Reading mutations in a minibinder against a putative restriction endonuclease domain

How can a small protein grip a surface that mixes exposed backbone, greasy side chains and charged groups? Backbone needs hydrogen-bond partners, nonpolar patches need cover, and charges need compensation for any water they lose. This is the problem posed by our target, a putative restriction endonuclease domain-containing protein from Actinomycetota.

Target sequence: MEVMTSGRTPTAGSGPMTVSDLGGMPNDGRRYELIDGVLVVSPAPGTRHQSVVGKLFAILDAACPPNLAVIIAPYAVRDGDSVELQPDVLVGNVDDFTAQDLPTPPLLAVEVLSPSTALHDLNTKKAAYERLSVPSYWIIDPTAVTFTVFELEDGRYVEKATVAGSESLVVQLPYPVEVTPVDLLGPFR

Starting 66-residue minibinder: SALRAEAYRVLRGRKAANIIIQDDDPFAVLKETLMFFGRKNFTGKGMTDEEIEEVVDRVVEELKAQ

Structure prediction before any mutation:
Amino acid sequence: MEVMTSGRTPTAGSGPMTVSDLGGMPNDGRRYELIDGVLVVSPAPGTRHQSVVGKLFAILDAACPPNLAVIIAPYAVRDGDSVELQPDVLVGNVDDFTAQDLPTPPLLAVEVLSPSTALHDLNTKKAAYERLSVPSYWIIDPTAVTFTVFELEDGRYVEKATVAGSESLVVQLPYPVEVTPVDLLGPFR
Amino acid sequence: SALRAEAYRVLRGRKAANIIIQDDDPFAVLKETLMFFGRKNFTGKGMTDEEIEEVVDRVVEELKAQ
């Protein structure tokens, strides 16, 4: 749903939103993200979405080298005062994390699609991670049961592979991992 | 009042350029979001929740009419 207008007047609190404007947002299960000063509000995730996140975390964590960490949302990736993204799963260098956030690009960002966010994840968030120079971006569609890998080449994401159902893919970035999409659904196939 | 007029300008401006709602009931979520900003910015200036809600409802209704 697109609820947008273009009328703006400069007043206190009326300009582009910042990371500090997100402070104290309600703990209502919704996700609140900031993309270049625009607040994006997304619904709480469902069962199949959360099963995929949990299964993927376990696969990534089991293979994770000691200098890297796997983190799941809610957790902020920040770029200055104008970007706060919360990938469903991320991988980053341990040394890059603060106690509160990741203020530099992760090595991997993963988004698990839902019906309300699918176009946004495929277009706007993909472009946002690309601008941050995140080396690898994964999309998992629990409905289509697909796993798609994008990697940066010359500043642009290139789709390297898509597998479906019981097909397996071994990715090399951020480290060697084998993923089979249907296994990510666990008992909710 | 001057305070209500300021609240309207601030809350309308935040919606005008700065919020995307990815929800099946986007105006309900928009109202909740604008109430949060309304309280954050205007409770300390002496607006009641009822006064803030009246301003928020005006903004939401204007956006529905677009």
């Amino acid at each position: 749903m697109e609820v947008m207008t273009s009328g703006r007047t400069p007043t206190a609190g009326s300009g582009p939103m910042t990371v500090s404007d997100l402070g104290g947002m309600p703990n209502d299960g919704r996700r609140y993200e900031l993309i270049d000063g625009v607040l994006v509000v997304s619904p709480a995730p469902g069962t199949r979405h959360q099963s995929v996140v949990g299964k993927l975390f376990a696969i990534l964590d089991a293979a994770c080298p000691p200098n890297l960490a796997v983190i799941i949302a809610p957790y902020a990736v920040r770029d200055g005062d104008s970007v706060e993204l919360q990938p469903d799963v991320l991988v980053g260098n341990v040394d890059d994390f603060t106690a509160q956030d990741l203020p530099t690009p992760p090595l991997l960002a993963v988004e698990v699609l839902s019906p309300s966010t699918a176009l946004h994840d495929l277009n706007t968030k993909k472009a946002a991670y690309e601008r941050l120079s995140v080396p690898s971006y994964w999309i998992i569609d629990p409905t289509a049961v697909t796993f798609t890998v994008f990697e940066l080449e010359d500043g642009r994401y290139v789709e390297k592979a898509t597998v479906a159902g019981s097909e397996s893919l071994v990715v090399q970035l951020p480290y060697p991992v084998e993923v089979t999409p249907v296994d990510l659904l666990g008992p909710f196939r | 009042s001057a305070l209500r007029a300021e609240a309207y300008r601030v809350l309308r401006g935040r919606k005008a350029a700065n919020i995307i709602i990815q929800d099946d009931d986007p105006f309900a979520v928009l109202k909740e979001t604008l109430m949060f900003f309304g309280r954050k910015n205007f409770t300390g200036k002496g607006m009641t929740d009822e006064e803030i809600e009246e301003v928020v409802d005006r903004v939401v209704e204007e956006l529905k009419a677009q």

All structures and outcomes here are predictions from a model, and none has been checked by experiment. At the start, the binder's strand pairs with the target backbone at Leu39 and Val41, while its first and second helices cover the neighboring surface. Mutations always refer to the binder, and each mutant is made from, and compared with, the best design so far.

What happens with p.Ile20Leu in the strand and p.Glu32Tyr in the second helix?

Prediction: The mutant ranks lower and is set aside. Leu20 keeps the backbone pairing but trades packing on target Met4 and Val38 for Val40. Tyr32 gives up a salt bridge to target Arg30, instead lying against Pro26 and Asp28 and hydrogen-bonding to the latter. Either exchange could be responsible.

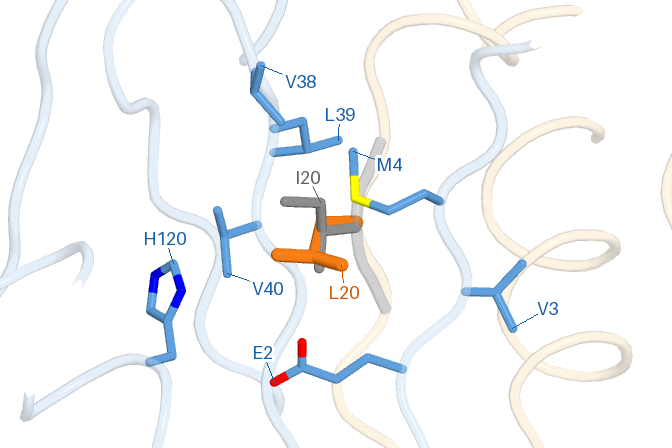
The p.Ile20Leu site near target Met4, Val38 and Val40, with the old side chain gray, the new one orange and target residues blue. The close-ups each come from a single predicted structure, whose polar contacts are dashed; the text follows the consensus of the predictions, so the two can differ.

How does p.Gln22Arg in the strand fare together with p.Val59Ile in the third helix?

Prediction: This pair scores above the starting design and is carried forward. Gln22 touched target Val40, Thr117 and His120 and hydrogen-bonded to Ser42. Arg22 retains His120 and forms a salt bridge with target Glu2, a plausible source of the gain. Position 59 has no lasting target contact either way, though it could act through the fold.

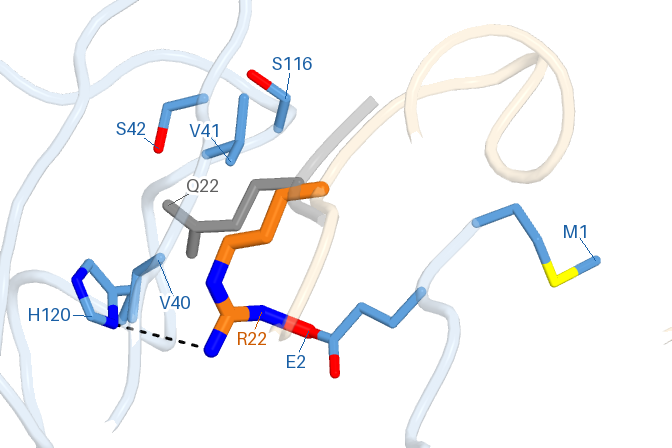
The p.Gln22Arg site with target Glu2, Ser42 and His120.

What is the effect of p.Phe27Ala in the second helix?

Prediction: The mutation is computed to be unfavorable, so Phe27 stays. Its ring rested on target Val3, a nonpolar contact that alanine does not maintain. Binder Lys15 also loses its salt bridge to target Asp21, suggesting that the effect spreads.

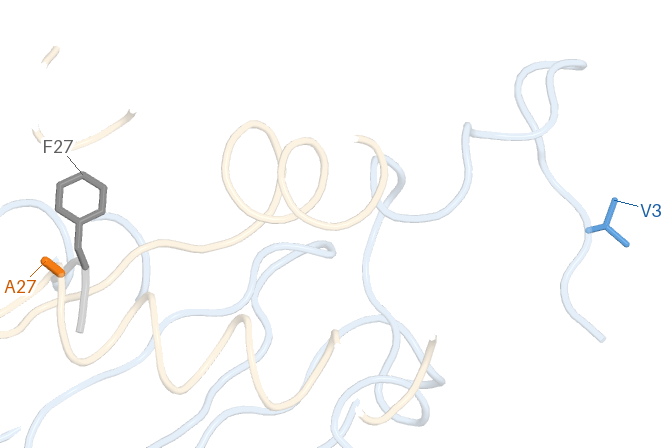
The p.Phe27Ala site beside target Val3.

How does the strand respond to p.Ile21Val with p.Arg22Tyr?

Prediction: The mutant ranks higher and becomes the best design so far. Val21 keeps a backbone hydrogen bond to target Val3 but no longer packs against Val41. Tyr22 replaces the salt bridge with a ring that contacts target Glu2, Val40, Thr117 and His120, and it hydrogen-bonds to His120. Broader coverage may suit this partly polar patch, but the two mutations share the credit.

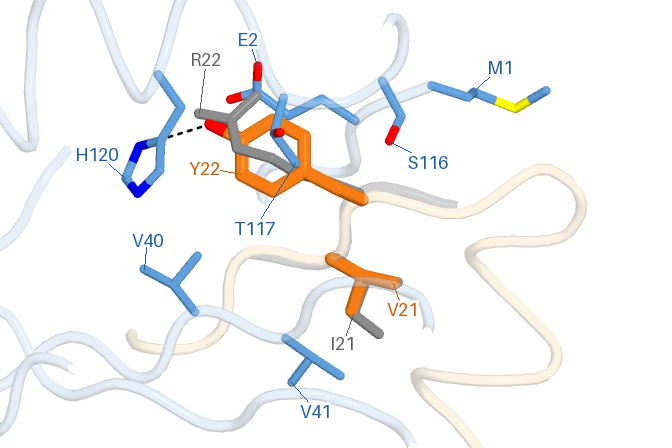
The p.Arg22Tyr and p.Ile21Val sites with target Val40, Val41, Thr117 and His120.

What does p.Glu32Tyr do on its own?

Prediction: The mutant is expected to be a much weaker binder and is dropped. Tyr32 hydrogen-bonds to target Asp28, but the salt bridge to Arg30 disappears and the binder shifts position. With tyrosine losing in both settings, that bridge appears to be worth more than relief from the nearby negative charge of Asp28.

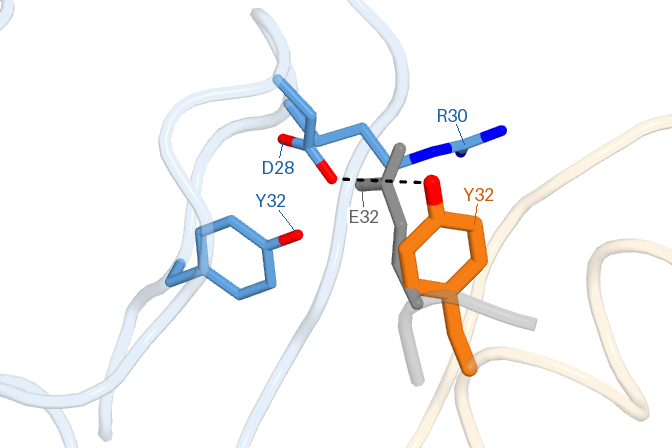
The p.Glu32Tyr site with target Asp28, Arg30 and Tyr32, the old binder overlaid on the new pose.

Where does p.Arg14Gln, in the first helix, leave the design?

Prediction: It ranks far lower, and Arg14 is retained. The arginine only grazed target Pro16 and Met17, so its direct contacts hardly explain the drop. With glutamine, which makes no stable contact, the binder moves and its Lys15 loses target Met17 and Asp21. Arg14 may help position this helix.

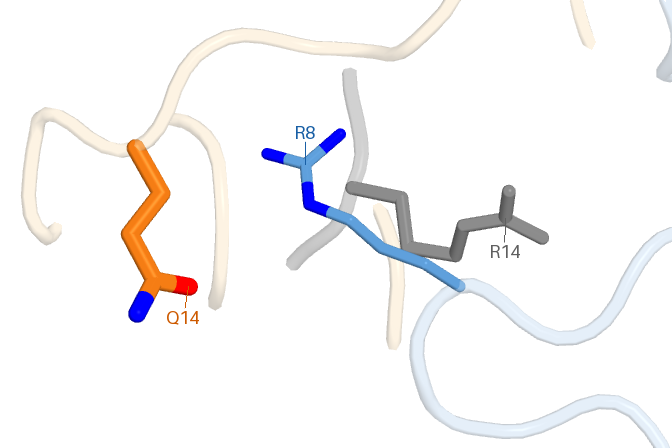
The p.Arg14Gln site with target Arg8, the old binder overlaid on the new pose.

What follows from p.Leu30Val and p.Phe36Ile, both in the second helix?

Prediction: By the model, this mutant is less likely to bind, and it is not kept. Phe36 covered target Gly24, Met25 and Pro26, whereas Ile36 touches Met25 and Leu39 in a shifted pose. A flat ring may fit that loop better than a branched chain. However, Val30 also loses a faint contact with target Thr5 and could alter the helix.

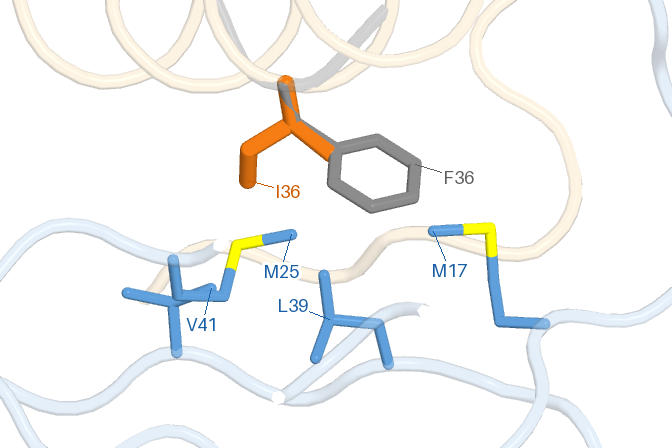
The p.Phe36Ile site with target Met25 and Leu39, the old binder overlaid on the new pose.

How do p.Ala17Ile in the first helix and p.Ile19Leu in the strand work out?

Prediction: The pair scores far below the best design so far and is discarded. The model cannot place this binder with confidence, so its contacts cannot be read. Beforehand, Ala17 brushed target Thr5 and Ser6, and Ile19 nestled against Met17 and Leu39. Crowding at position 17 or a changed shape at 19 are both possible causes.

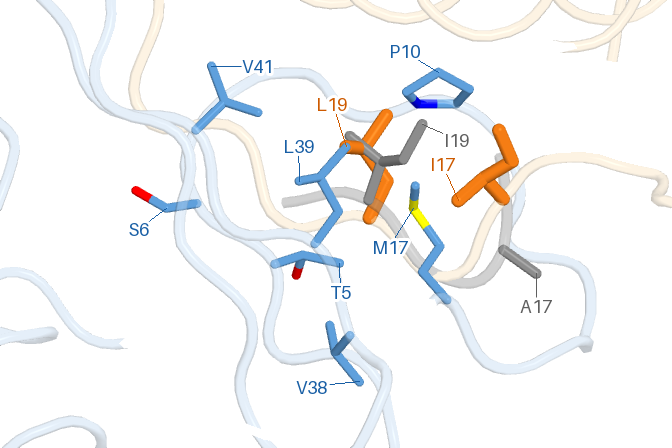
The p.Ile19Leu and p.Ala17Ile sites with target Thr5, Ser6, Met17 and Leu39.

What comes of p.Lys15Tyr in the first helix?

Prediction: The mutant is expected to be a stronger binder, and Tyr15 is carried forward. Lysine lay against target Met17 and formed a salt bridge with Asp21. Tyrosine packs against both and hydrogen-bonds to Asp21, apparently serving the greasy and polar neighbors at once. Binder Arg14 also gains contact with target Met17 and a hydrogen bond to the Pro16 backbone.

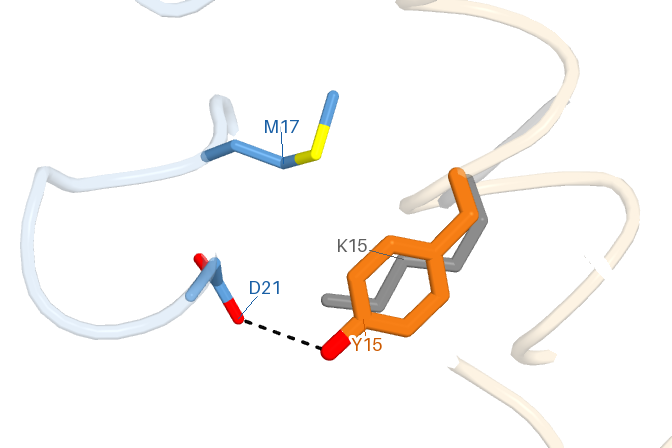
The p.Lys15Tyr site with target Met17 and Asp21.

What does the model make of p.Val29Gly in the second helix?

Prediction: The mutation is computed to be strongly unfavorable and is rejected. Val29 leaned on target Arg30, which glycine scarcely reaches. Removing the side chain probably costs packing, and glycine's flexibility may also loosen the helix.

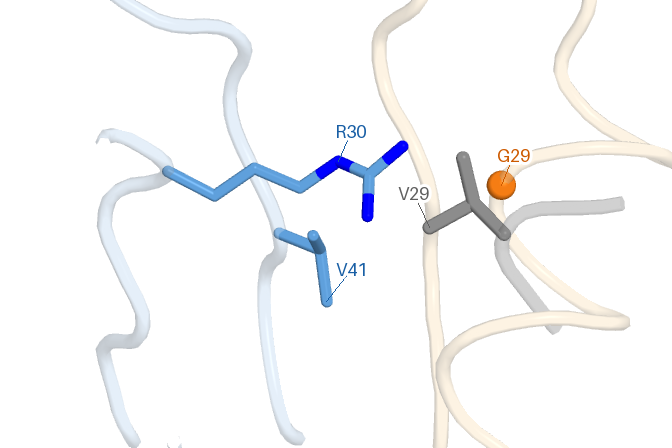
The p.Val29Gly site with target Arg30 and Val41.

How does p.Arg14Glu in the first helix do alongside p.Ile19Met in the strand?

Prediction: The mutant ranks lower and is left behind. By now Arg14 forms a salt bridge with target Asp21, besides engaging Pro16 and Met17. Glu14 keeps only a trace of the Pro16 contact, and binder Tyr15 loses its hydrogen bond to Asp21. Met19 still touches target Leu39 and adds a backbone hydrogen bond to Thr5. Given the glutamine result, losing arginine is the likelier cause.

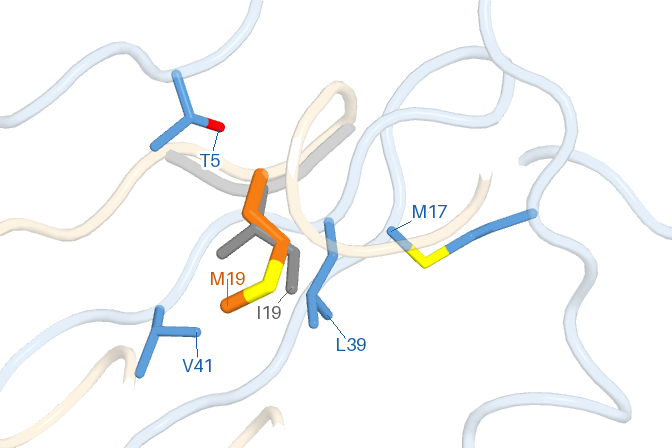
The p.Ile19Met site with target Thr5, Met17 and Leu39.

What is the result of p.Arg9Gly in the first helix?

Prediction: The ranking is essentially unchanged, and Arg9 remains. Its contact with target Ala12 vanishes with glycine, so this touch on a loop seems to contribute little.

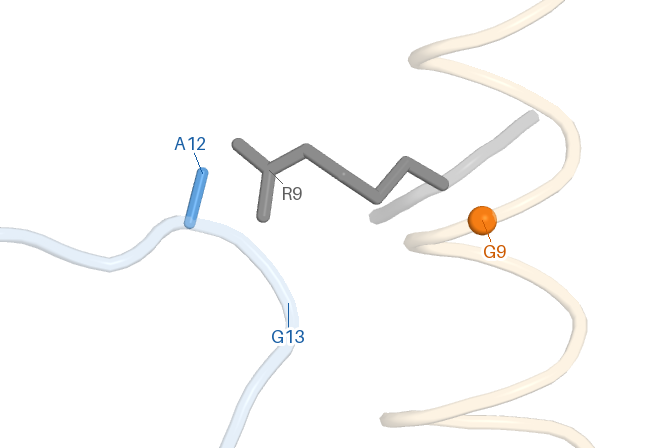
The p.Arg9Gly site with target Ala12 and Gly13.

What happens when p.Ala17Ile is paired with p.Lys40Ile in the second helix?

Prediction: The mutant scores below the best design so far and is not adopted. Lys40 donated hydrogen bonds to the target backbone at Ser20, Asp21 and Gly23, where a short helix ends. Isoleucine cannot do this and only skims target Gly24. Ile17 finds no lasting partner, and the pose shifts. The lost bonds are a reasonable explanation, although position 17 may contribute.

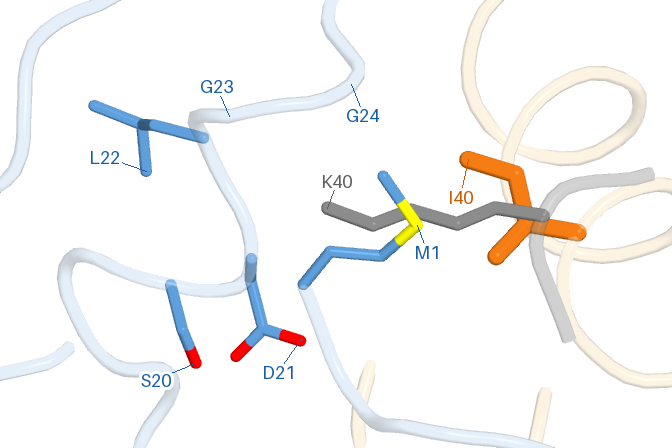
The p.Lys40Ile site with target Ser20, Asp21, Gly23 and Gly24.

How do p.Asn18Trp, just before the strand, and p.Tyr22Asn affect the design?

Prediction: The mutant ranks about level, so the best design so far stands. Trp18 adds packing on target Gly15 and Pro16, while Asn22 gives up Val40, Thr117 and His120. Both preserve their backbone pairing. A gain may offset a loss, or neither change may matter much.

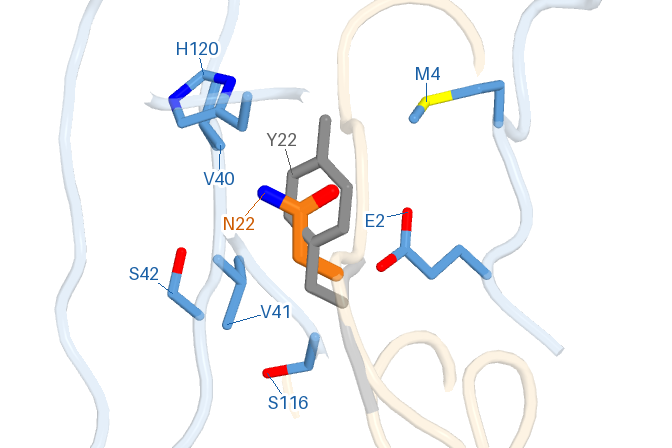
The p.Tyr22Asn site with target Val40, Val41 and His120.

What about p.Tyr22Leu combined with p.Lys40Tyr?

Prediction: This combination is computed to be unfavorable and goes no further. Leu22 touches the same target residues as tyrosine did, but Tyr40 loses lysine's hydrogen bonds and has no steady partner. This again points to position 40, without isolating it.

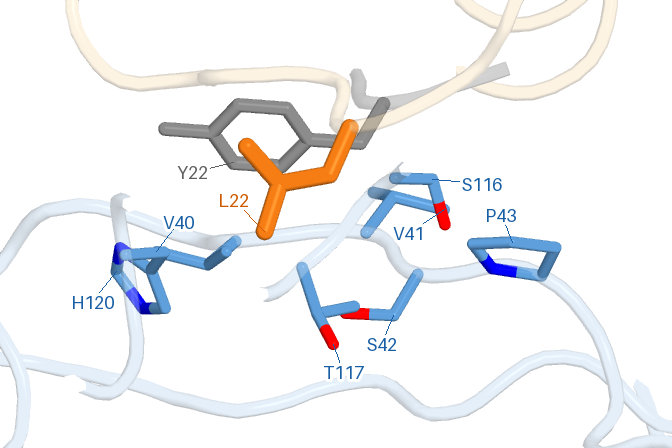
The p.Tyr22Leu site with target Val40, Thr117 and His120.

How does the design respond to p.Ala17Leu with p.Val21Lys?

Prediction: It is less likely to bind, by the model, and both mutations are dropped. Leu17 loses alanine's faint contact with target Gly7, and Lys21, like valine, only brushes target Val41. These small changes do not explain the result. Still, every mutant with a larger residue at 17 has ranked lower, always alongside another mutation.

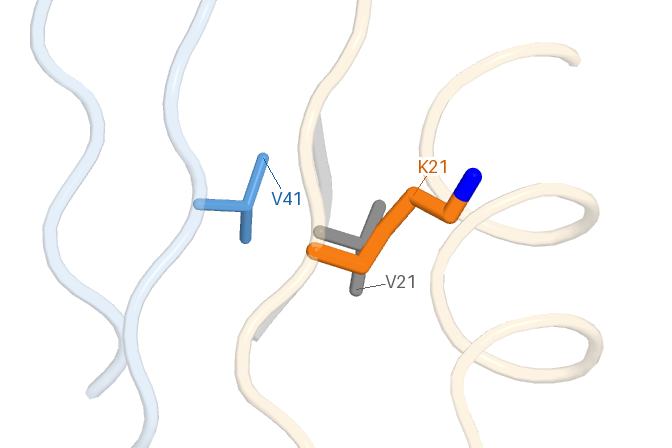
The p.Val21Lys site beside target Val41.

What do p.Gly13Leu in the first helix and p.Val29Tyr in the second bring?

Prediction: The mutant ranks far lower and is set aside. Tyr29 packs against target Arg30, Tyr32 and Val41 and hydrogen-bonds to Asp28 and Tyr32, so added contacts do not ensure a higher rank. Leu13 loses glycine's light contact with target Thr11 and Ser14. The ring may be too bulky, or the first helix may need glycine's unusual backbone freedom.

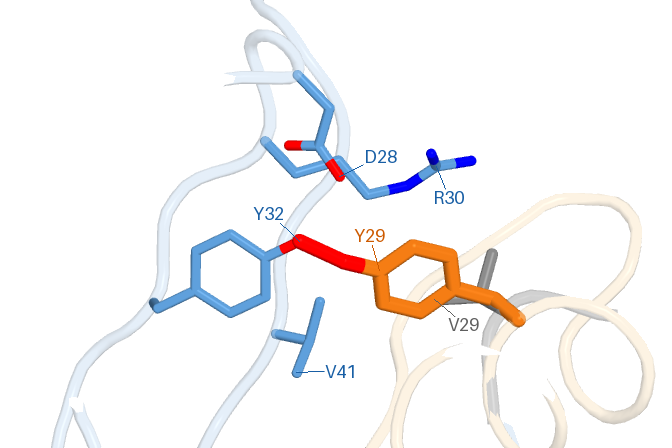
The p.Val29Tyr site with target Asp28, Arg30, Tyr32 and Val41.

The best design overall carries p.Lys15Tyr, p.Ile21Val, p.Gln22Tyr (reached through arginine) and p.Val59Ile. It ranks far above the start, and its interface is predicted with confidence.

Final sequence: SALRAEAYRVLRGRYAANIIVYDDDPFAVLKETLMFFGRKNFTGKGMTDEEIEEVVDRIVEELKAQ

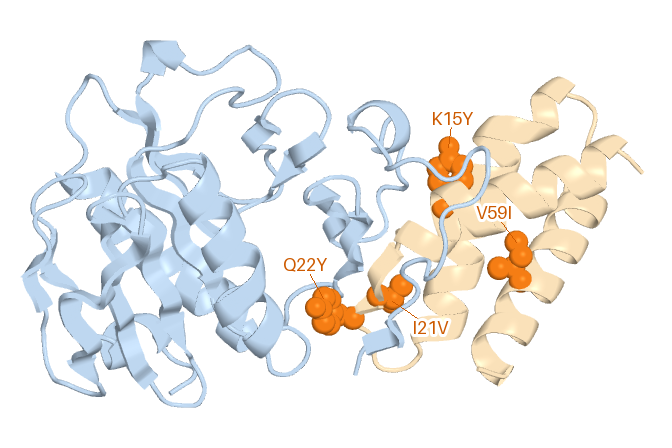
The final complex, with the target pale blue, the binder pale orange and side chains that differ from the start as orange spheres.

So what does this target want? The predictions favor a binder strand whose backbone, at positions 18, 20 and 22, pairs with target Leu39 and Val41, with isoleucines at 19 and 20 supplying nonpolar packing. Tyrosine at 22 covers target Val40, Thr117 and His120, although it may be replaceable. Around target Met17 and Asp21, the model prefers arginine at 14, tyrosine at 15 and a hydrogen-bond donor such as lysine at 40. Phe36 and Phe37 cover the area around target Met25, though Phe37 is never varied. Target Arg30 appears best met by a compact nonpolar residue at 29 and an acidic one at 32.

The clearest changes to avoid, each computed alone, are glutamine at 14, glycine at 29, tyrosine at 32 and alanine at 27, even though Phe27 has no steady target contact in the final complex. Larger residues at 13 or 17 and replacements for Phe36 or Lys40 also look unfavorable, but that evidence comes only from paired mutations.